# Nanobody substitutions against a Clostridium gasigenes PRD protein

The target was a PRD domain-containing protein from Clostridium gasigenes, possibly just one domain of it. The site was a mostly helical surface with adjoining loops, mixing hydrophobic and charged side chains.

Target sequence: MNINERVILLKQLQVISRNNYEALNSIINLIENSFNIDLSKENGEMFITHLSAVFSRDEKGEEINSLDESLLEEIYTNEYYNKAEAILKDIKEKVNYKIKKAEDSFIILHLCTLLGAVK

Starting nanobody (VHH) sequence: QVQLQESGGGLVQPGGSLRLSCAASGDVDSIPRIGWYRQSPGKQRELVATISILGVTTHVYSVKGRFTISRENAKNAWYLQMNSLKPEDTGVYYCHALDFKNEESWGQGTQVTVSS

Predicted complex (target, then binder):
């Protein structure tokens, strides 16, 4: 199942809201066309699924705990950290969700896996 | 909530090999770190190996070079390849996950017995 079909299925099963669906489509376009990252592989599906959960948590007013210290260190030392942070900034500008700081580290973690898979 | 199920345990002779599997299900968007722990009779549960979603692994000294943790993202599954098994590796092996809510989940365990 490709990434676009995955997002459509989530909406049809009413797992995600219309606003969530539209945000995901905007981010898919941003990632693929502005950053030339292929989301068709398993890491792309995982990333989009994670983002859908981030947006749903914001819609519900739910919060998460911060990422544990050892994983934070892995992120900060990852060779793709600066690029992942730049992509996250563009995601935040593209969507109408208030992505809380605790979510940033998890999104960067996923972006690092996407950027590493391109190699 | 994440549910974990281990498999692949059993009885093996010293020097033998086993491959443990851990499958995650339930409310999973991603698991940032998974680990294998073991508990020998009369001892505390101890860490064996971890792997992060970035692919960074750790192995405790007593299993280095013999055990290899790996992951298969497409199947939402993780493995512990155990080679050159010794009687002291006998115990119940538990899969452990830390989810994106920083909540811990444990499997029910799978028995590994190394004996002639």
């Amino acid at each position: 199942m490709n990434i676009n079909e995955r997002v459509i299925l989530l909406k049809q099963l009413q797992v995600i809201s219309r606003n969530n669906y539209e945000a995901l489509n905007s981010i898919i376009n941003l990632i693929e066309n502005s950053f030339n990252i292929d989301l068709s592989k398993e890491n792309g599906e995982m990333f989009i699924t994670h983002l859908s959960a981030v947006f749903s948590r914001d819609e519900k007013g739910e919060e998460i705990n911060s990422l544990d210290e050892s994983l934070l260190e892995e992120i900060y030392t990852n060779e793709y950290y600066n690029k992942a942070e730049a992509i996250l900034k563009d995601i935040k500008e593209k969507v109408n969700y208030k992505i809380k700081k605790a979510e940033d580290s998890f999104i960067i973690l996923h972006l690092c896996t996407l950027l590493g898979a391109v190699k | 909530q994440v549910q974990l199920q281990e498999s692949g345990g059993g009885l093996v002779q010293p020097g033998g090999s086993l491959r443990l599997s851990c499958a995650a299900s339930g409310d999973v968007d991603s698991i940032p770190r998974i680990g294998w722990y073991r508990q020998s009779p009369g001892k505390q549960r101890e860490l064996v190996a971890t792997i992060s979603i970035l692919g960074v692994t750790t192995h405790v000294y007593s299993v280095k070079g013999r055990f290899t943790i790996s992951r298969e993202n497409a199947k939402n599954a993780w493995y512990l390849q155990m080679n050159s098994l010794k009687p002291e590796d006998t115990g119940v092996y538990y899969c452990h996950a830390l989810d994106f809510k920083n909540e811990e989940s444990w499997g029910q365990g799978t028995q590994v017995t190394v004996s002639s």

Residues are numbered sequentially along each chain, not by an antibody scheme. Every structure and binding outcome here was computed; nothing was measured.

The nanobody initially met the target through CDR1 (D29, P32, R33), CDR2 (S52, I53, L54, V56) and CDR3 (F100, K101, N102). Substitutions always refer to the nanobody, and each mutant was compared with its parent, the best design up to that point.

Mutant 1. V56I, in CDR2, was predicted to weaken binding. Valine had rested against target E74. Isoleucine adds only a methylene group, yet the mutant could not be placed reliably, perhaps because room there was limited. The starting design remained the parent.

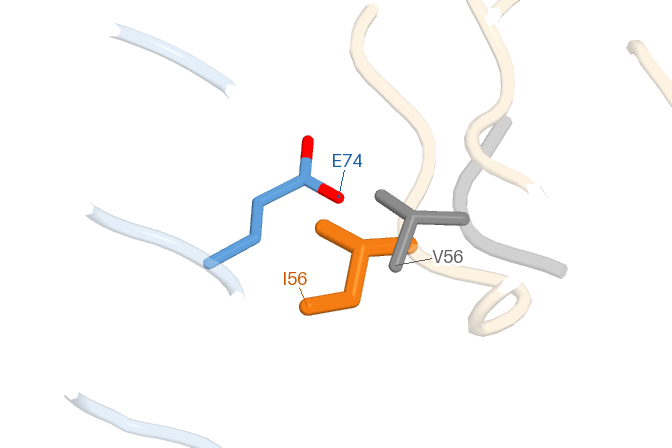
V56I beside target E74, with the old side chain gray, the new one orange and target residues blue. Throughout, dashed lines are the polar contacts of just the one model drawn; the text counts only contacts that most of the models share.

Mutant 2. D29F, in CDR1, scored level with the parent and was not kept. Aspartate had touched target H50 and formed a salt bridge with R57, whereas phenylalanine lay against T49. The new packing may have roughly offset the lost charge pair.

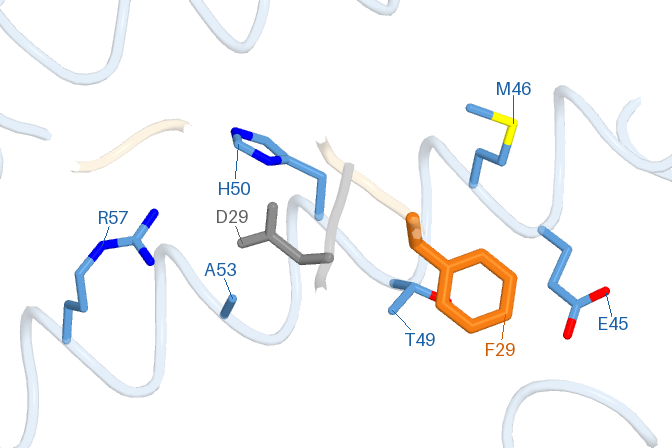
D29F with target T49, H50 and R57.

Mutant 3. R33D/V56P, spanning CDR1 and CDR2, was strongly disfavored by the calculation. R33 had made a salt bridge to target D68, a hydrogen bond to S70 and contact with L71. Aspartate could repel D68, and proline could distort the loop beside target E74. No dependable complex emerged, and either substitution could have been responsible.

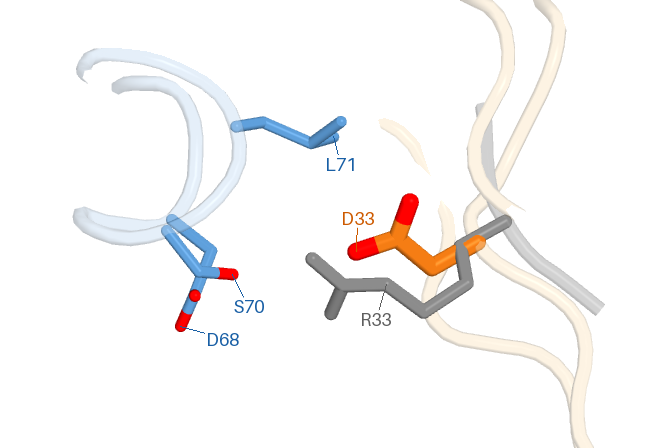
R33D with target D68, S70 and L71.

Mutant 4. R33L/F100Y, in CDR1 and CDR3, scored far below the parent. Leucine cannot reproduce arginine's polar bonds to target D68 and S70. Tyrosine added a hydroxyl to a ring that had nestled among target H50, F106 and H110. The binding arrangement became uncertain, and the two effects could not be separated.

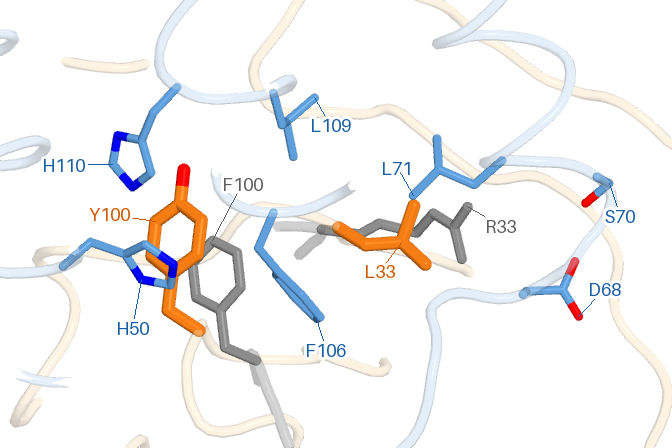
R33L/F100Y with target H50, D68, S70, F106 and H110.

Mutant 5. L54Y, in CDR2, was expected to hurt considerably. Leucine had fitted against target E74, L109 and C112. No trustworthy placement was found with tyrosine, whose long, rigid ring may have been too bulky for this largely nonpolar spot.

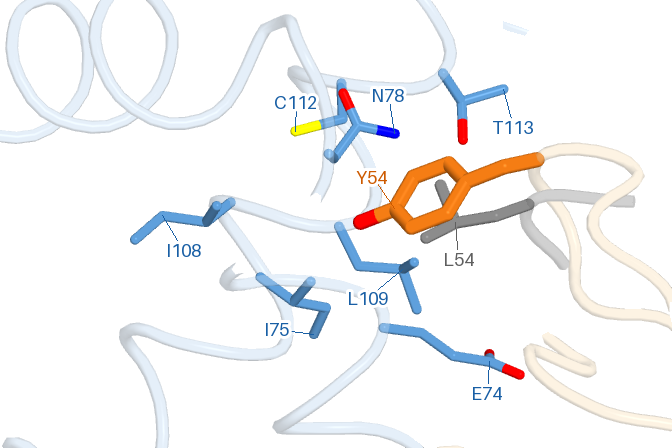
L54Y with target E74, L109 and C112.

Mutant 6. With S52D, also in CDR2, the modelled interaction got much weaker. The serine hydroxyl had hydrogen-bonded to target E74. Aspartate would remove that donor and bring two negative charges together, a plausible reason why the mutant had no well-defined position on the target.

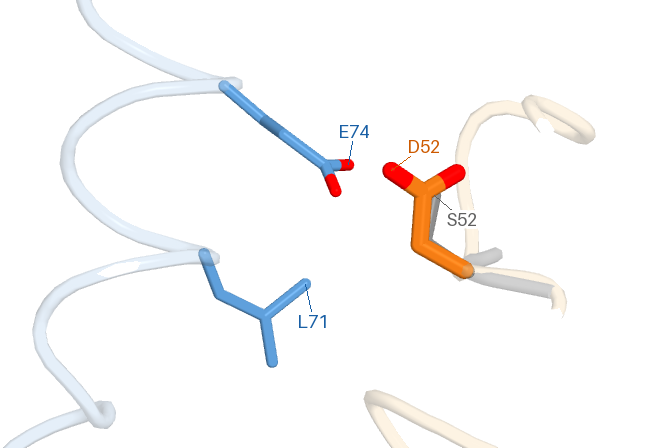
S52D near target L71 and E74, with the mutant overlaid on the parent's pose.

Mutant 7. L54V was predicted to weaken binding sharply, and its docking was unresolved. Valine is hydrophobic but shorter than leucine and branched nearer the backbone, so it may not have reached target L109 and C112. Together with L54Y, this suggested that shape mattered at this CDR2 position.

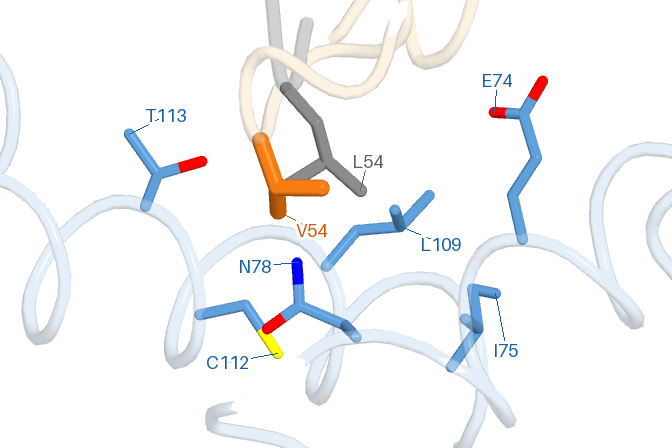
L54V with target E74, L109 and C112.

Mutant 8. The calculation heavily disfavored I53R/K101D, in CDR2 and CDR3. I53 had leaned on target L109 and T113, and the K101 backbone had hydrogen-bonded to target N65. The pair put a charge at a hydrophobic contact and reversed another charge. With no credible complex to inspect, neither could be singled out.

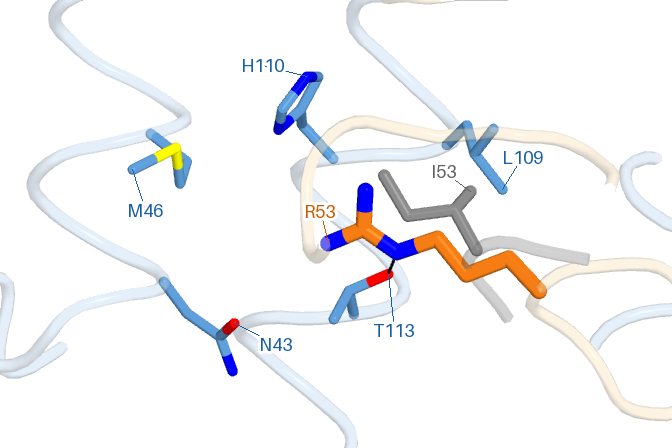
I53R with target M46, L109 and T113.

Mutant 9. F100I, in CDR3, was predicted to strengthen binding. Phenylalanine had contacted target H50, F106 and H110; isoleucine kept F106 and reached I64 instead of the histidines. Nanobody P32 also gained contact with target L71, so the smaller side chain may have let the loops settle differently. This mutant became the parent.

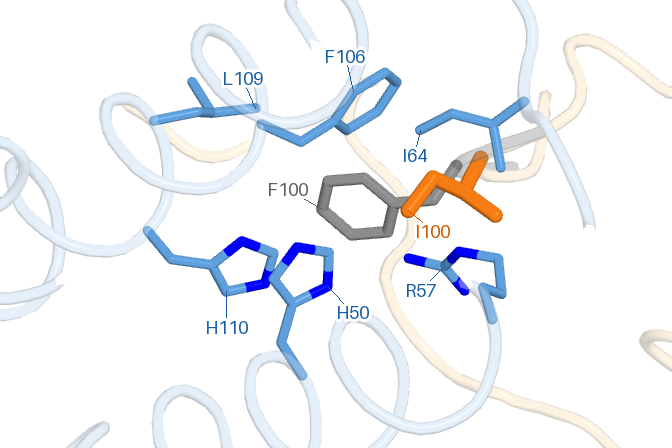
F100I with target H50, I64, F106 and H110.

Mutant 10. D29F, now alongside I100, scored above the parent. It gave up the salt bridge to target R57, but the ring spread across T49, H50 and A53, and its backbone hydrogen-bonded to H110. Nanobody K101 lost its bond to target N65. The contrast with mutant 2 suggested that this CDR1 position depended on how CDR3 sat. The new parent carried F29 and I100.

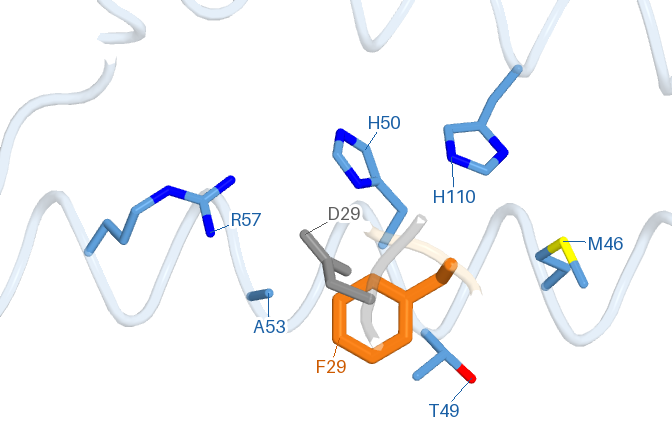
D29F with target T49, H50, A53, R57 and H110.

Mutant 11. I53D was expected to hurt. Aspartate still touched target L109 but lost T113. Nanobody L54 also lost T113, which it had reached in the parent, and F29 slipped off target H50 and A53. A short carboxylate probably suited this hydrophobic surface poorly, and it was not retained.

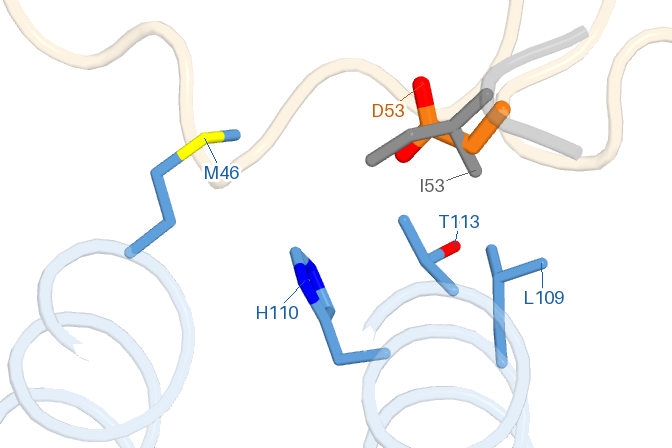
I53D with target L109 and T113.

Mutant 12. V56I/I100F scored well below the parent, by a large margin. I56 stayed against target E74, while F100 kept F106 and exchanged I64 for R57. Elsewhere, the bond from F29 to target H110 disappeared, as did the contacts of L54 with target T113 and framework N73 with target E42. V56I had been disfavored alone, but its share here was unknown.

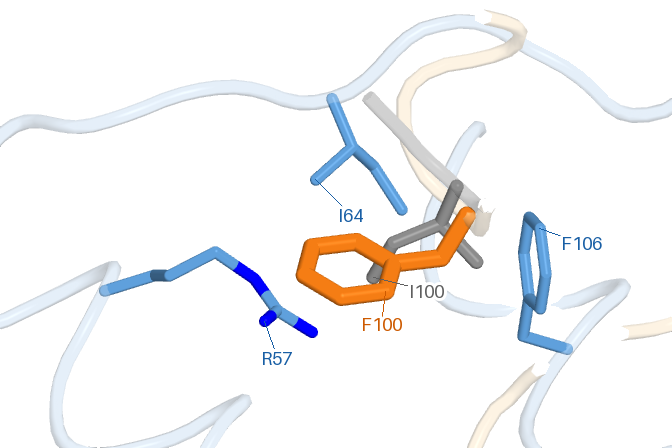
I100F with target R57, I64 and F106.

Mutant 13. F29Y/I31L, both in CDR1, made the modelled interaction far weaker. Tyrosine touched target M46 and H50, giving up T49, A53 and the H110 bond. I31 had grazed target F106, whereas leucine made no lasting contact. Nanobody P32 lost target L67 and F106, and L54 lost T113. A new salt bridge from R33 to target E74 and a restored bond from K101 to target N65 did not compensate. Either substitution might have shifted the loop.

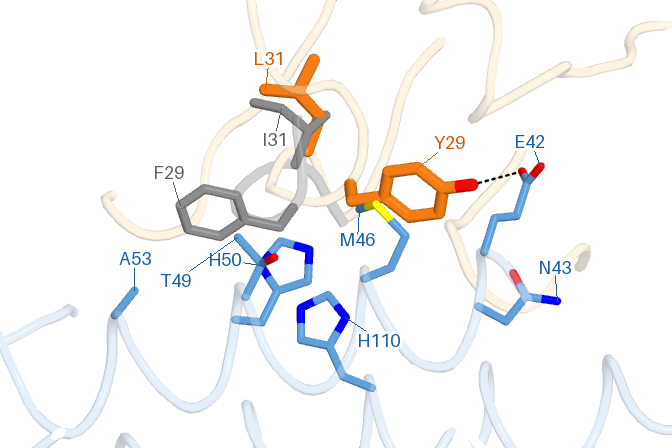
F29Y/I31L with target M46, T49, H50, A53 and H110.

Mutant 14. F29S left predicted binding essentially unchanged, and the parent stayed. Serine kept target T49, H50 and the backbone bond to H110, trading A53 for M46; nanobody I53 also reached M46. An aromatic ring therefore appeared unnecessary at position 29.

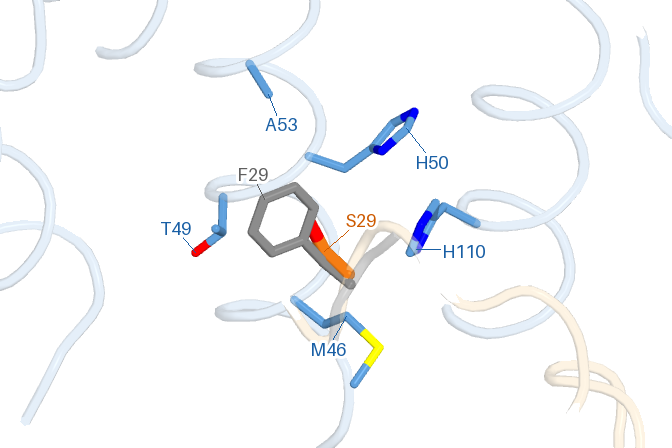
F29S with target M46, T49, H50, A53 and H110.

Mutant 15. R33A was predicted to weaken binding greatly. Alanine could not supply the salt bridge to target D68, the hydrogen bond to S70 or the same reach toward L71, and no convincing complex formed. Unlike mutants 3 and 4, this isolated the arginine, supporting its role as an anchor.

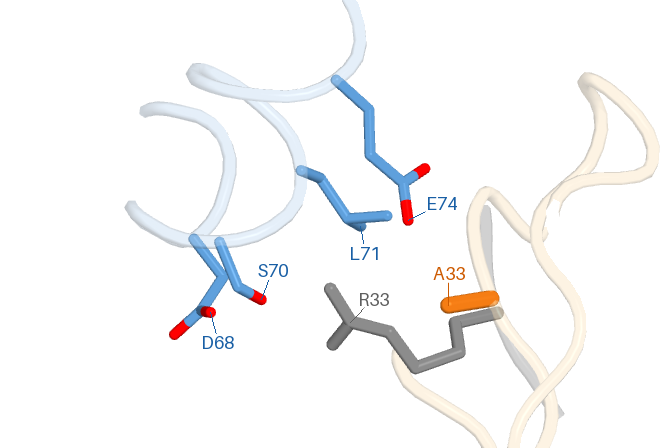
R33A with target D68, S70 and L71.

Mutant 16. The calculation disfavored F29M. Methionine preserved the backbone bond to target H110 but touched M46 in place of T49, H50 and A53. Nanobody I53 lost target T113, and N73 lost target E42. Since serine had been tolerated, staying close to T49 and H50 seemed more useful than hydrophobicity alone.

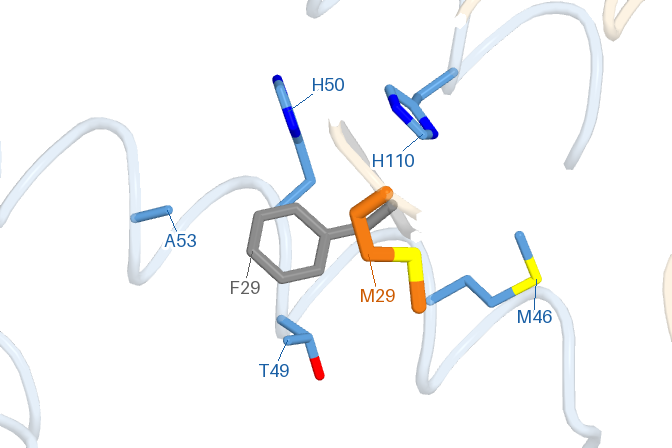
F29M with target M46, T49, H50, A53 and H110.

Mutant 17. L54K scored far below the parent and could not be positioned with any certainty. Leucine had sat among target E74, L109, C112 and T113. Lysine might in principle pair with E74, but it probably lacked leucine's snug nonpolar fit, as tyrosine and valine apparently had.

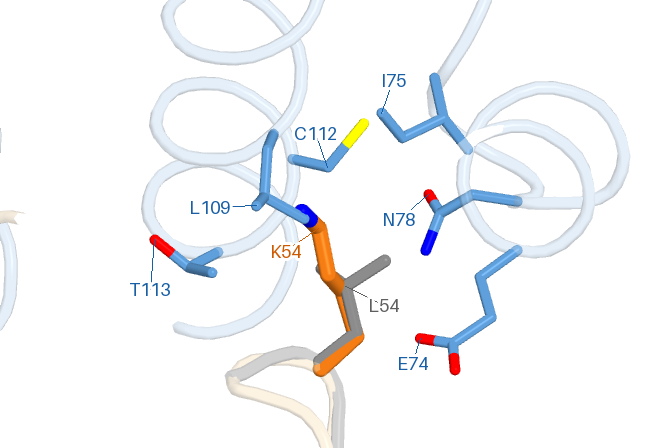
L54K near target E74, L109, C112 and T113, with the mutant superimposed on the parent's pose.

Mutant 18. I100L was expected to make little difference and was not adopted. Leucine retained target I64 and F106 and added a hydrogen bond between its backbone and that of N65. This patch seemed to accept either isomer, and the extra bond brought no evident gain.

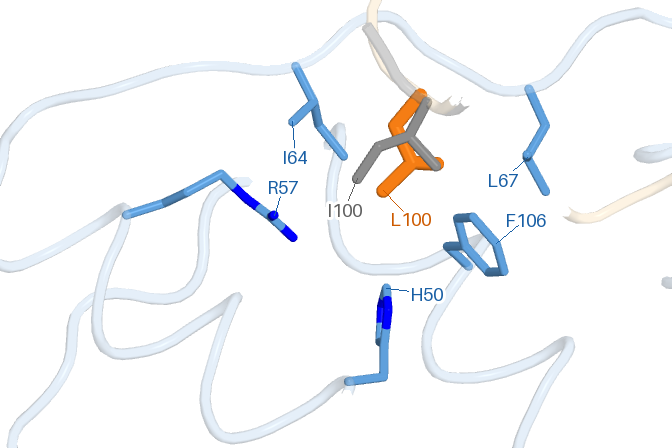
I100L with target I64 and F106.

Mutant 19. I53R/I100F was favored by the calculation and replaced the parent. R53 kept target L109 and swapped T113 for M46, possibly using its long aliphatic stem, which aspartate lacks. F100 held target I64 and F106, added R57 and bonded backbone to backbone with N65. Contact with target E42 passed from nanobody N73 to A74, and L54 lost target T113. Each substitution had appeared in a strongly disfavored pair, so context seemed to matter, and neither could take sole credit.

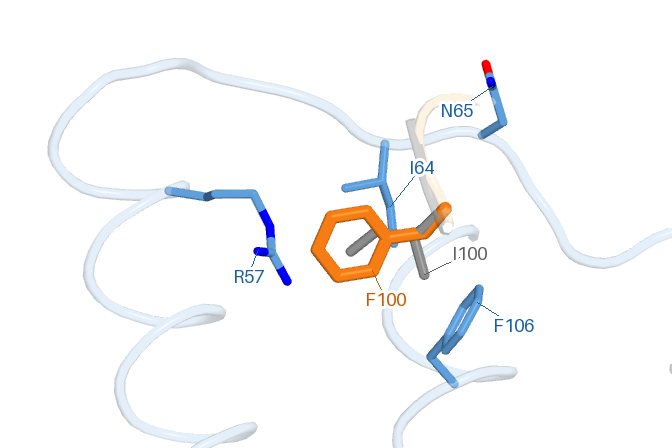
I100F with target R57, I64, N65 and F106.

Mutant 19 was the best design overall. It scored far above the start, although its predicted interface was only moderately confident. With F100 restored, it differed from the start by just D29F/I53R.

Final nanobody sequence: QVQLQESGGGLVQPGGSLRLSCAASGDVFSIPRIGWYRQSPGKQRELVATISRLGVTTHVYSVKGRFTISRENAKNAWYLQMNSLKPEDTGVYYCHALDFKNEESWGQGTQVTVSS

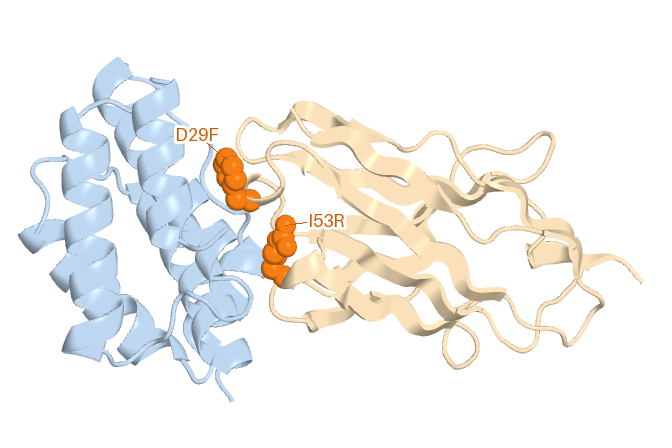
The final complex, with the target pale blue, the nanobody pale orange and side chains that differ from the start as orange spheres.

Overall, the predictions favored an interface anchored by nanobody R33 against target D68, S70 and L71, S52 as a hydrogen-bond donor to target E74, and L54 against target L109 and C112. Valine was preferred to isoleucine at position 56. Position 100 suited a hydrophobic side chain reaching target I64 and F106, whether isoleucine, leucine or, in the right setting, phenylalanine. Position 29 accepted phenylalanine or serine lying along target T49 and H50 with a backbone bond to H110. Position 53 took isoleucine or, alongside F29 and F100, arginine against target L109.

The calculations argued against removing R33, placing aspartate at 52 or 53, using methionine at 29, or making L54 shorter, bulkier or charged. V56P, F100Y, K101D, F29Y and I31L appeared only in disfavored pairs, so their individual effects remained open.